# A nanobody against an Alteromonadaceae TIM barrel protein

The target is a TIM barrel protein from Alteromonadaceae: MFTLSSNLEYMFKEAGDKLEDRIAAAAQAGITHVEIFSMEGRDLQAVANALSTHNVTLQSMLVDPRTMLVLRDTHEQFLANVRATAEQAIALGCKHLVCGSGTGAPFLPRAASLDIVCEAIDKAADIAKEKGLTLLLEAVNTRVDHPGVFFSNTSDTFYIANKLNRPEVKVLYDLYHSAAENEDVVSTLHTIAGQIGHIQIADFPGRGEPGAGELNWPELLNHISNTGYSGPIGVECYPTKASTVEALSYIRSLTQ

The starting nanobody, numbered sequentially along its chain: EVQLVESGGGLVQPGGSLRLSCTASGMTSSRFNMGWYRQAPGNQRELAATINYGDIISYADSVKGRFTISRDKNTVYLQMNSLKPEDTAVYYCHLDDLDYGRRSKGYWGQGTQVTVSS

Predicted structure:
């Protein structure tokens, strides 16, 4: 069915503050893929050793720090950030880098903003190609979590991925953010199917684990399957049960 | 930098009550999730209760009906009633700062001991 990936920034926190301990806990629970945001303040060698020791794949990490891609003046720094993150990703065996857009600029027309962001992504794709990596463009919601963000509609990330038509640039469809932005999840999945590089899930409302909110997971998993996507599905949620293992029990029953 | 100041732990007999509080400061935004975890000796840390940015509340099954989480701005409370010996643990305040961008940062308090002893 689907392999699950687990975000270690929000999940497995009961195992402590160190990523290497969360990796061990995930592995003990039978989770083979994990995701993080950044390595800031973290021990690269210890994390690499934990991934290797426990045979866990790091599915994705974020291009860090964020920059405001609608402004060309930020692109030099953005590309430096992509290179730095790529070096960490290579050391950790991670093949996917997640890119957000940063804040939009109300004084710029939307079409101009898309063109400017597309320029940055195209240059980053050259770096990704050189390093054997994939960039994942993520839209996040403005209604709950990220007021003012430019990439708030899946149509914009899809437009850029489609326009560039490069194997190094794909869409990260974060289903929670899509639902929170009031997109039609089913029709959106259908529209973007050819450009999906990764899918992340959490329930809505509340961003709890699948089953903690109001979404119909058997039906959504069926629609994801119908897109032809066969990669891992990343659970990125605020667990509502005593343990992450307990929180994951429902979605695991549907994907194994 | 985020700081969490916890209080309210102590020794209580079975059936008793305690009220924990945790005040947060130094957040980068007004959007943060808060909650309480607990760790009994020899066990892994486990979630007891959470309140998210949208005031959605969740409880672990083991405390449901006995514990009540509430929030007043930057302070989260845990009212613990009908305490049992199995509730004995160090209770940790936790905060997720949601506007720390995609580098979301979680913060932990120092912990406060709750002991339920007959």
């Amino acid at each position: 069915m689907f392999t699950l990936s687990s975000n270690l920034e929000y999940m497995f926190k009961e195992a402590g503050d160190k990523l290497e301990d969360r990796i061990a806990a995930a592995a003990q629970a039978g989770i083979t893929h994990v995701e993080i945001f950044s390595m800031e303040g973290r021990d690269l060698q210890a994390v690499a050793n934990a991934l290797s020791t426990h045979n866990v794949t790091l599915q994705s990490m974020l291009v860090d720090p964020r920059t405001m891609l609608v402004l060309r003046d930020t692109h030099e720094q953005f590309l430096a950030n992509v290179r730095a993150t790529a070096e960490q990703a290579i050391a950790l065996g991670c093949k996917h880098l997640v890119c957000g857009s940063g804040t939009g600029a109300p004084f710029l027309p939307r079409a101009a903003s898309l063109d400017i962001v597309c320029e940055a992504i195209d240059k980053a794709a050259d770096i990704a190609k050189e390093k054997g990596l994939t960039l994942l463009l993520e839209a996040v919601n403005t209604r709950v979590d990220h007021p003012g963000v430019f990439f708030s509609n899946t149509s914009d990330t899809f437009y850029i991925a489609n326009k560039l038509n490069r194997p190094e640039v794909k869409v990260l469809y974060d289903l929670y953010h899509s639902a929170a932005e009031n997109e039609d999840v089913v029709s959106t999945l259908h529209t973007i199917a050819g450009q999906i590089g990764h899918i992340q899930i959490a329930d809505f409302p509340g961003r709890g684990e699948p089953g903690a909110g109001e979404l119909n997971w058997p039906e959504l998993l069926n629609h994801i399957s119908n897109t032809g996507y066969s990669g891992p599905i990343g659970v990125e949620c605020y667990p509502t049960k005593a343990s992450t293992v307990e929180a994951l029990s429902y979605i695991r029953s549907l994907t194994q | 930098e985020v700081q969490l100041v916890e209080s309210g732990g102590g020794l209580v007999q079975p059936g008793g009550s305690l009220r924990l509080s945790c005040t947060a400061s130094g957040m980068t935004s007004s959007r943060f999730n808060m909650g309480w975890y607990r760790q009994a000796p020899g066990n892994q840390r486990e979630l007891a209760a959470t309140i998210n940015y949208g005031d959605i509340i969740s409880y672990a099954d083991s405390v449901k009906g006995r514990f009540t989480i509430s929030r007043d701005k930057n302070t989260v409370y845990l009212q613990m009633n009908s305490l049992k010996p199995e509730d004995t643990a160090v209770y940790y305040c936790h905060l997720d700062d949601l506007d720390y961008g995609r580098r979301s940062k979680g913060y932990w308090g120092q912990g406060t001991q709750v002991t339920v002893s007959s």

All structures and binding changes here are computed predictions, not measurements.

## The CDRs around target S38, G206 and Y238

The first design makes two CDR3 replacements, L to T at position 98 and R to V at position 103. L98 rests against target Y238, and R103 against target S38. For binding to the target, the pair is predicted to be very harmful. No reliable docked structure emerges, and the blame cannot be divided between the two. The starting sequence remains the template.

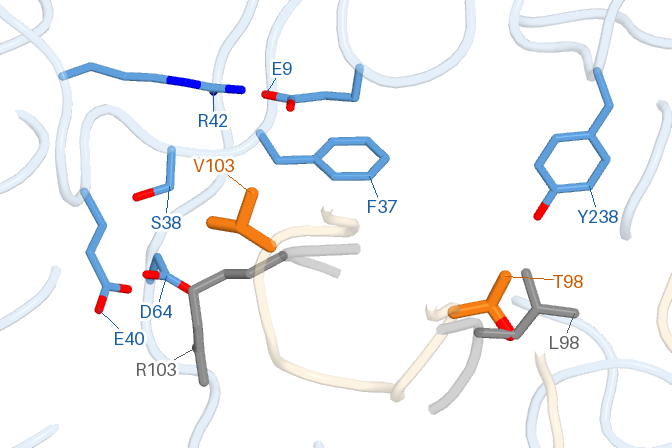
R to V at 103 and L to T at 98 near target F37, S38 and Y238, with old side chains gray, new ones orange and target residues blue. The close-ups each come from a single predicted structure, whose polar contacts are dashed; the description keeps to bonds found in a majority of the models.

In CDR2, N52 hydrogen-bonds to the backbone of target G206. What is modeled here is N to T at position 52, and it appears to impair binding severely. The nanobody has no well-defined placement. Threonine is shorter and branched, and may be unable to stand in for the amide.

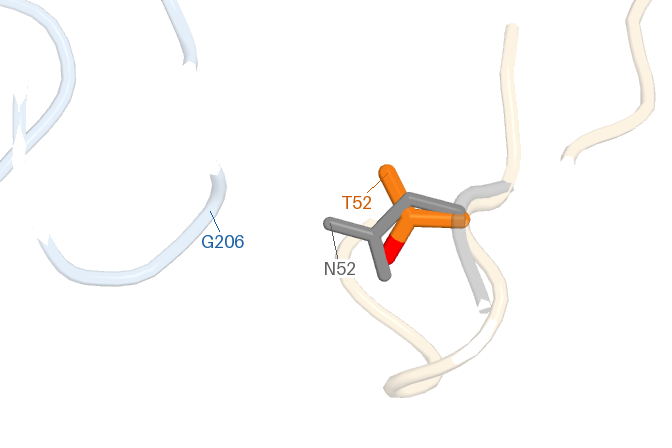
N to T at 52 beside target G206, with the variant laid onto the earlier design's pose.

Next come N to L at position 33, in CDR1, and R to L at position 103. N33 lies against target Y238, and R103 against target S38. Relative to the template, this design is expected to bind far worse. Its orientation is uncertain. Both replacements remove polar groups, but either could be responsible.

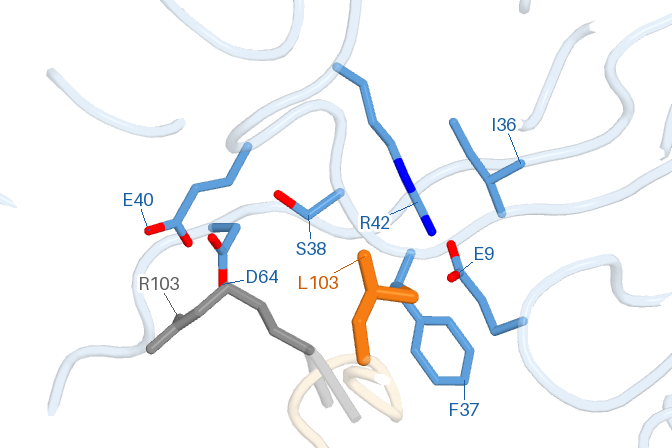
R to L at 103 among target F37, S38, E40 and R42.

## CDR2 along target G206 and T240

I to T at position 56 is paired with G to S at position 106. I56, in CDR2, touches target P205, while G106, in CDR3, has no steady partner. The predicted effect on binding is beneficial, and this design becomes the template.

T56 now sits against target G206, S106 only grazes target K13, D17 and R22, and framework R45 leaves target E14. A small polar side chain may suit the backbone around that glycine, though the gain belongs to the pair.

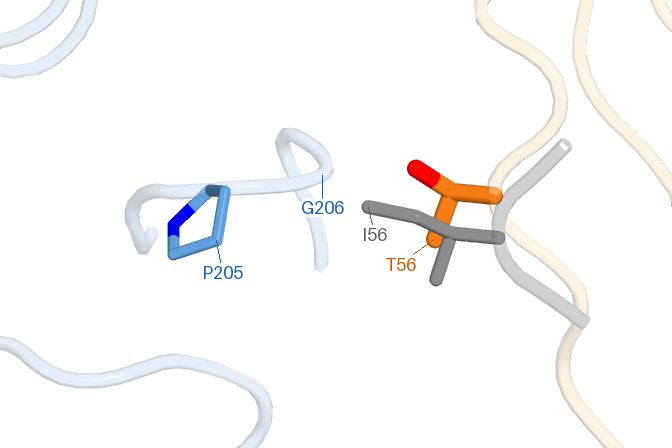
I to T at 56 beside target P205 and G206.

Nearby, binder S58 rests on target T240. The replacement modeled is S to Y at position 58, and it appears to weaken binding greatly. The complex cannot be placed with confidence. I suspect there is too little room for an aromatic ring where the serine meets this loop.

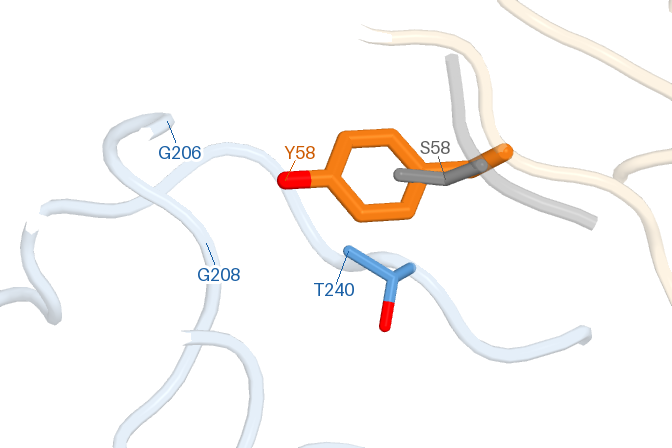
S to Y at 58 near target G206, G208 and T240.

## CDR3 around target F37, and its partners in CDR2

The next replacement is R to Y at position 103. In this template the arginine hydrogen-bonds to the backbone of target E40 and lies against target R42, despite their like charges. The tyrosine design is predicted to bind worse than the template.

The ring settles against target F37 and S38. Binder L98 loses target Y238, and binder S104 loses its hydrogen bond to the backbone of target E9. Arginine's reach and hydrogen bonding seem to be worth more than the new ring contacts.

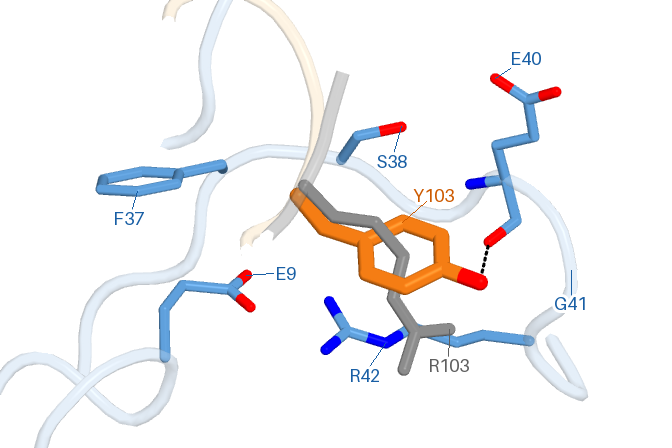
R to Y at 103 among target F37, S38, E40 and R42.

Y to I at position 53 comes with S to W at position 104. Y53, in CDR2, hydrogen-bonds to target D145, while S104 bonds to the backbone of target E9 and touches target Y10. For binding, the combination is computed to be beneficial, and both replacements enter the template.

W104 lies against target Y10, F37 and Y238, whereas I53 just brushes target V144. Binder N33 gains contact with Y238, and binder H94 a hydrogen bond to target K13. Binder R31 loses its salt bridge to D145, D96 no longer rests against K13, and K64 moves away from the like charge of target K241. Covering the aromatic patch is a plausible source of the gain, but neither replacement is tested alone.

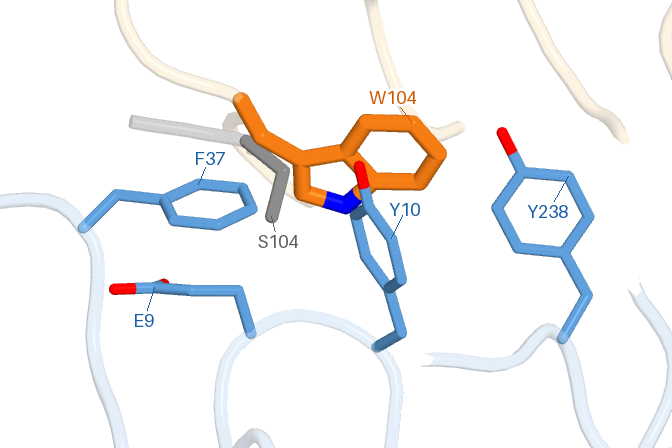
S to W at 104 among target E9, Y10, F37 and Y238.

The following design combines Y to R at position 59 with R to L at position 103. Y59 only skims target T240, and R103 here lies against target E40 in a salt bridge. As modeled, the pair appears to impair binding severely. No dependable binding geometry results. Leucine cannot form that salt bridge, although the new charge at 59 may also matter.

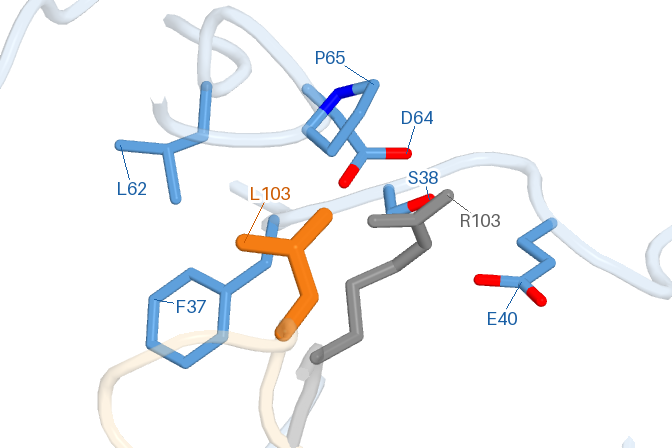
R to L at 103 near target F37, E40 and D64.

N to T at position 52 returns on a template where the asparagine makes only glancing contact with target Y238. Relative to that template, the design is expected to bind far worse. Again the docking is unresolved. So light a contact does not explain the loss, and N52 may instead help hold CDR2 in shape.

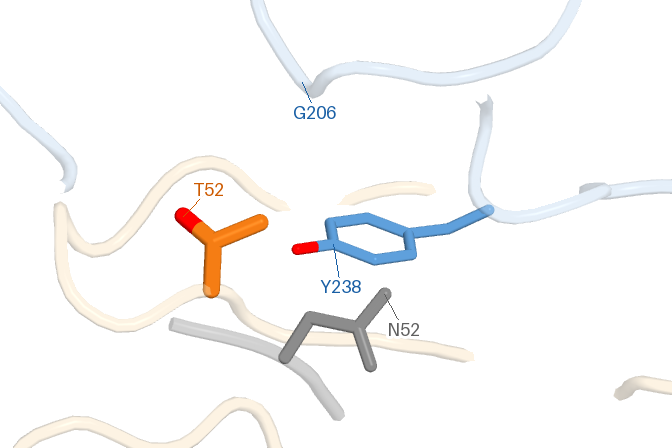
N to T at 52 near target G206 and Y238.

Then comes W to V at position 104, where the tryptophan covers target Y10, F37 and Y238. The replacement is predicted to benefit binding, and valine is carried forward.

V104 keeps Y10 and F37, touches target E9 and hydrogen-bonds to it through the backbone. Binder N52 and I53 now lie against Y238, and binder R102 gains a salt bridge to target D64, though H94 loses its hydrogen bond to target K13. A compact hydrophobic side chain probably covers enough of the patch while letting the neighboring loops close in.

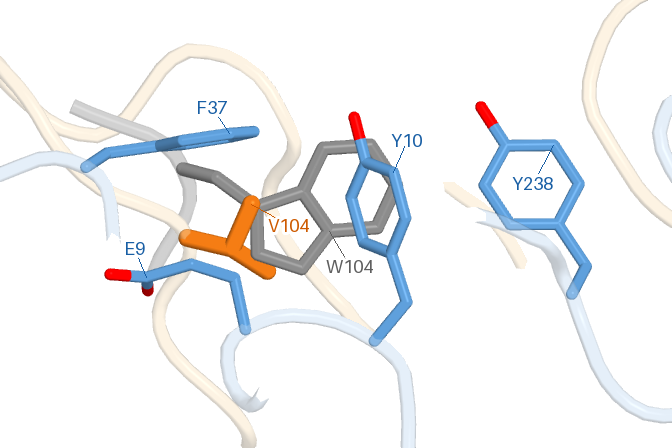
W to V at 104 among target E9, Y10, F37 and Y238.

## The charged surfaces at target K13, E40 and D64

N to R at position 33 is combined with R to L at position 102. N33 touches target Y238, while R102 forms salt bridges with target E40 and D64 and lies against D64 and P65. What is modeled appears to impair binding greatly, and the template stands.

R33 keeps Y238 but brings a positive charge close to target K13, and L102 rests on target R66. Binder R31 and H94 gain hydrogen bonds to the target's V144 backbone and K13, respectively, while I53 loses Y238 and V104 no longer rests against target E9. Repulsion from K13 is a reasonable suspect, though the leucine may contribute.

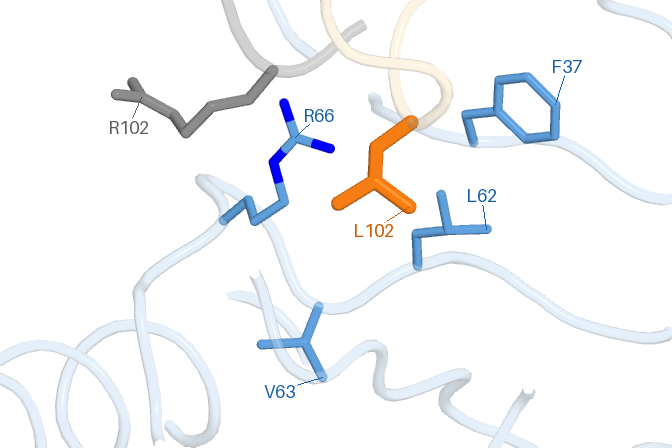
R to L at 102 near target F37, L62 and R66, with the old binder laid onto the new pose.

Another design has V to E at position 104 and S to T at position 106. V104 contacts target E9, Y10 and F37, and S106 lightly brushes target K13, D17 and R22. Compared with the template, it is predicted to bind far worse.

E104 retains only F37, and T106 leans on K13. Binder N52 and I53 both lose target Y238, and H94 loses K13. A carboxylate should be a poor fit among aromatic rings and next to the acidic E9, but the threonine's share is unknown.

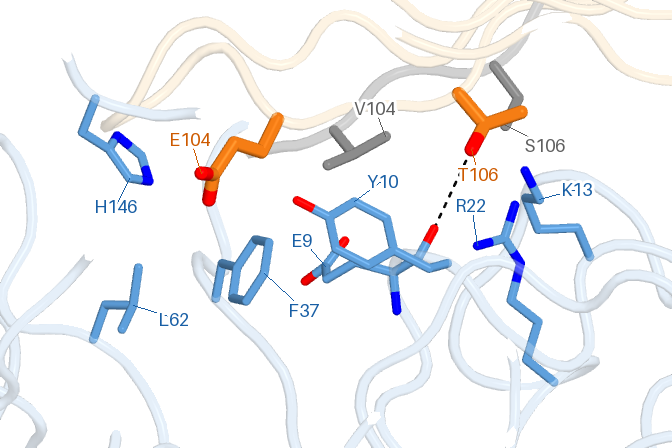
V to E at 104 and S to T at 106 near target E9, Y10, K13 and F37.

D to Y at position 96 accompanies R to M at position 103. D96 forms a salt bridge with target K13, and R103 bonds to the backbone of target E40 while lying against E40 and R42. For binding, the pair is computed to be very harmful. The model finds no convincing arrangement, perhaps because CDR3 gives up polar anchors on separate parts of the target.

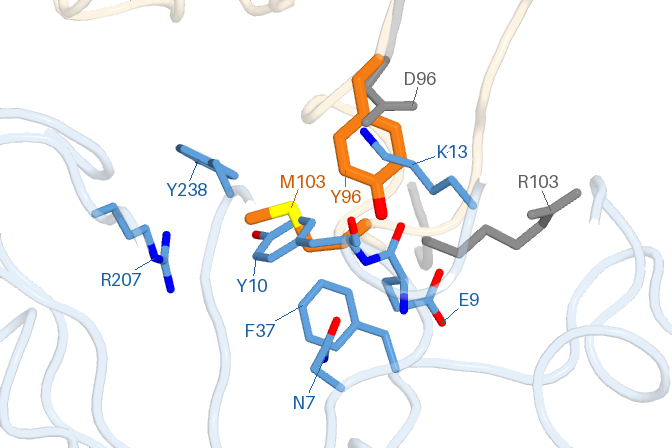
R to M at 103 and D to Y at 96 near target E9, K13, F37 and Y238, with the variant laid onto the earlier design's pose.

R to E at position 103 reverses the charge of that same arginine, beside target E40 and R42. In the model, this appears to impair binding severely.

E103 makes only fleeting contact with target E9, F37, S38, E40 and R42, and binder R102 loses its salt bridge to target D64. Any attraction to R42 seems to be outweighed by the nearby acids and the lost backbone hydrogen bond.

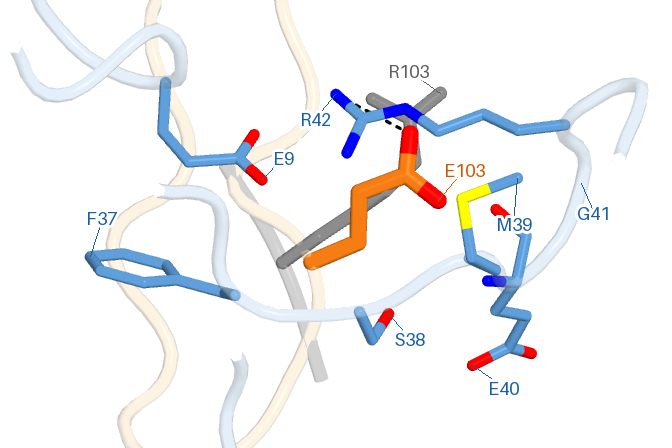
R to E at 103 among target E9, F37, S38, E40 and R42.

Next door, R to G at position 102 removes the side chain that touches target P65 and forms salt bridges with target E40 and D64. Relative to the template, this design is expected to bind better, and it becomes the new template.

G102 merely grazes target F37, S38, L62 and D64, so the contacts do not explain the gain. Glycine may relieve crowding or allow a more favorable turn in CDR3, which leucine would not.

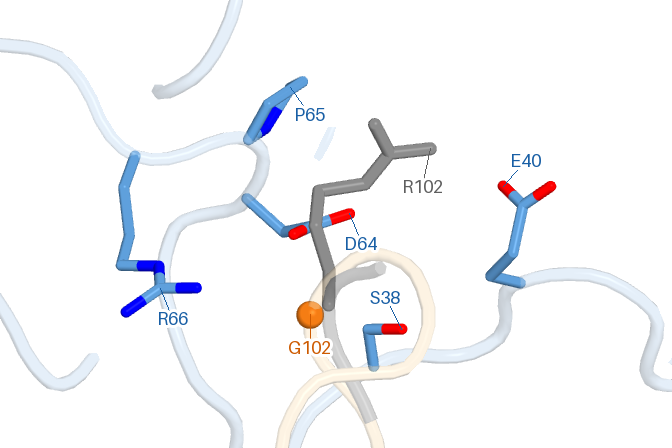
R to G at 102 near target S38, E40, D64 and P65.

## The CDR2 edge at target G206

T to L at position 56 replaces the threonine resting on target G206. For binding, it is predicted to be harmful, so threonine stays.

L56 still touches G206, but binder R31 loses the salt bridge to target D145 that it has in this template. The larger side chain may nudge the nanobody out of position, consistent with the earlier gain when isoleucine was replaced.

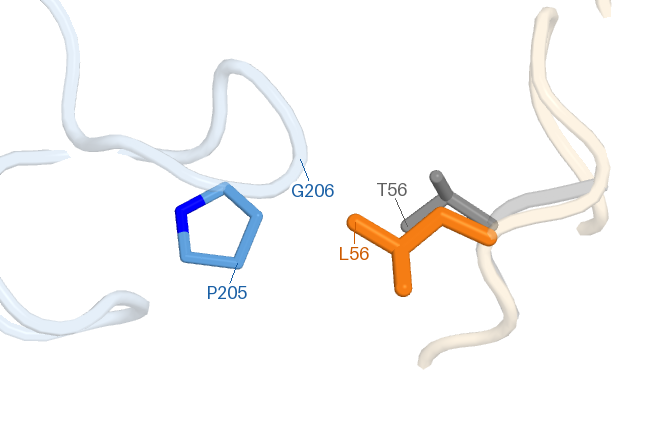
T to L at 56 beside target P205 and G206.

## What this target wants from a binder

The best design carries I53, T56, G102, V104 and S106. It is predicted to bind far better than the starting nanobody, with a confidently modeled interface.

Its sequence is: EVQLVESGGGLVQPGGSLRLSCTASGMTSSRFNMGWYRQAPGNQRELAATINIGDTISYADSVKGRFTISRDKNTVYLQMNSLKPEDTAVYYCHLDDLDYGGRVKSYWGQGTQVTVSS

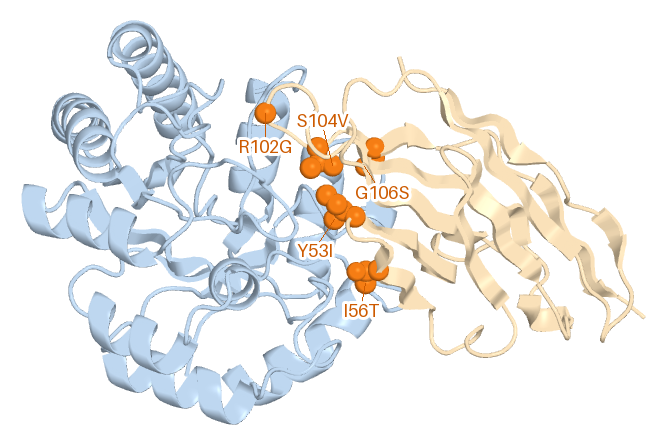
The final complex, with the target pale blue, the binder pale orange and side chains that differ from the start as orange spheres.

In CDR3, the predictions favor arginine at 103, reaching the backbone of target E40, a compact hydrophobic residue at 104 against target E9, Y10 and F37, and glycine at 102. Binder D96 and D99 supply acids for target K13 and R66, though neither is tested alone.

In CDR2, they favor asparagine at 52, which lies with I53 against target Y238, and small polar residues at 56 and 58, facing target G206 and T240. The best design also keeps contacts that go untested: R31 with target D145, and framework L47 with target T240 to A242, D61 with target K241 and W108 with target D17.

The predictions argue against replacing R103 or N52, and against bulk at 56 or 58. Paired replacements also caution against a positive charge at 33, near target K13, and a negative one at 104, near target E9. A salt bridge is not always worth keeping, since predicted binding improves when the arginine at 102 gives way to glycine.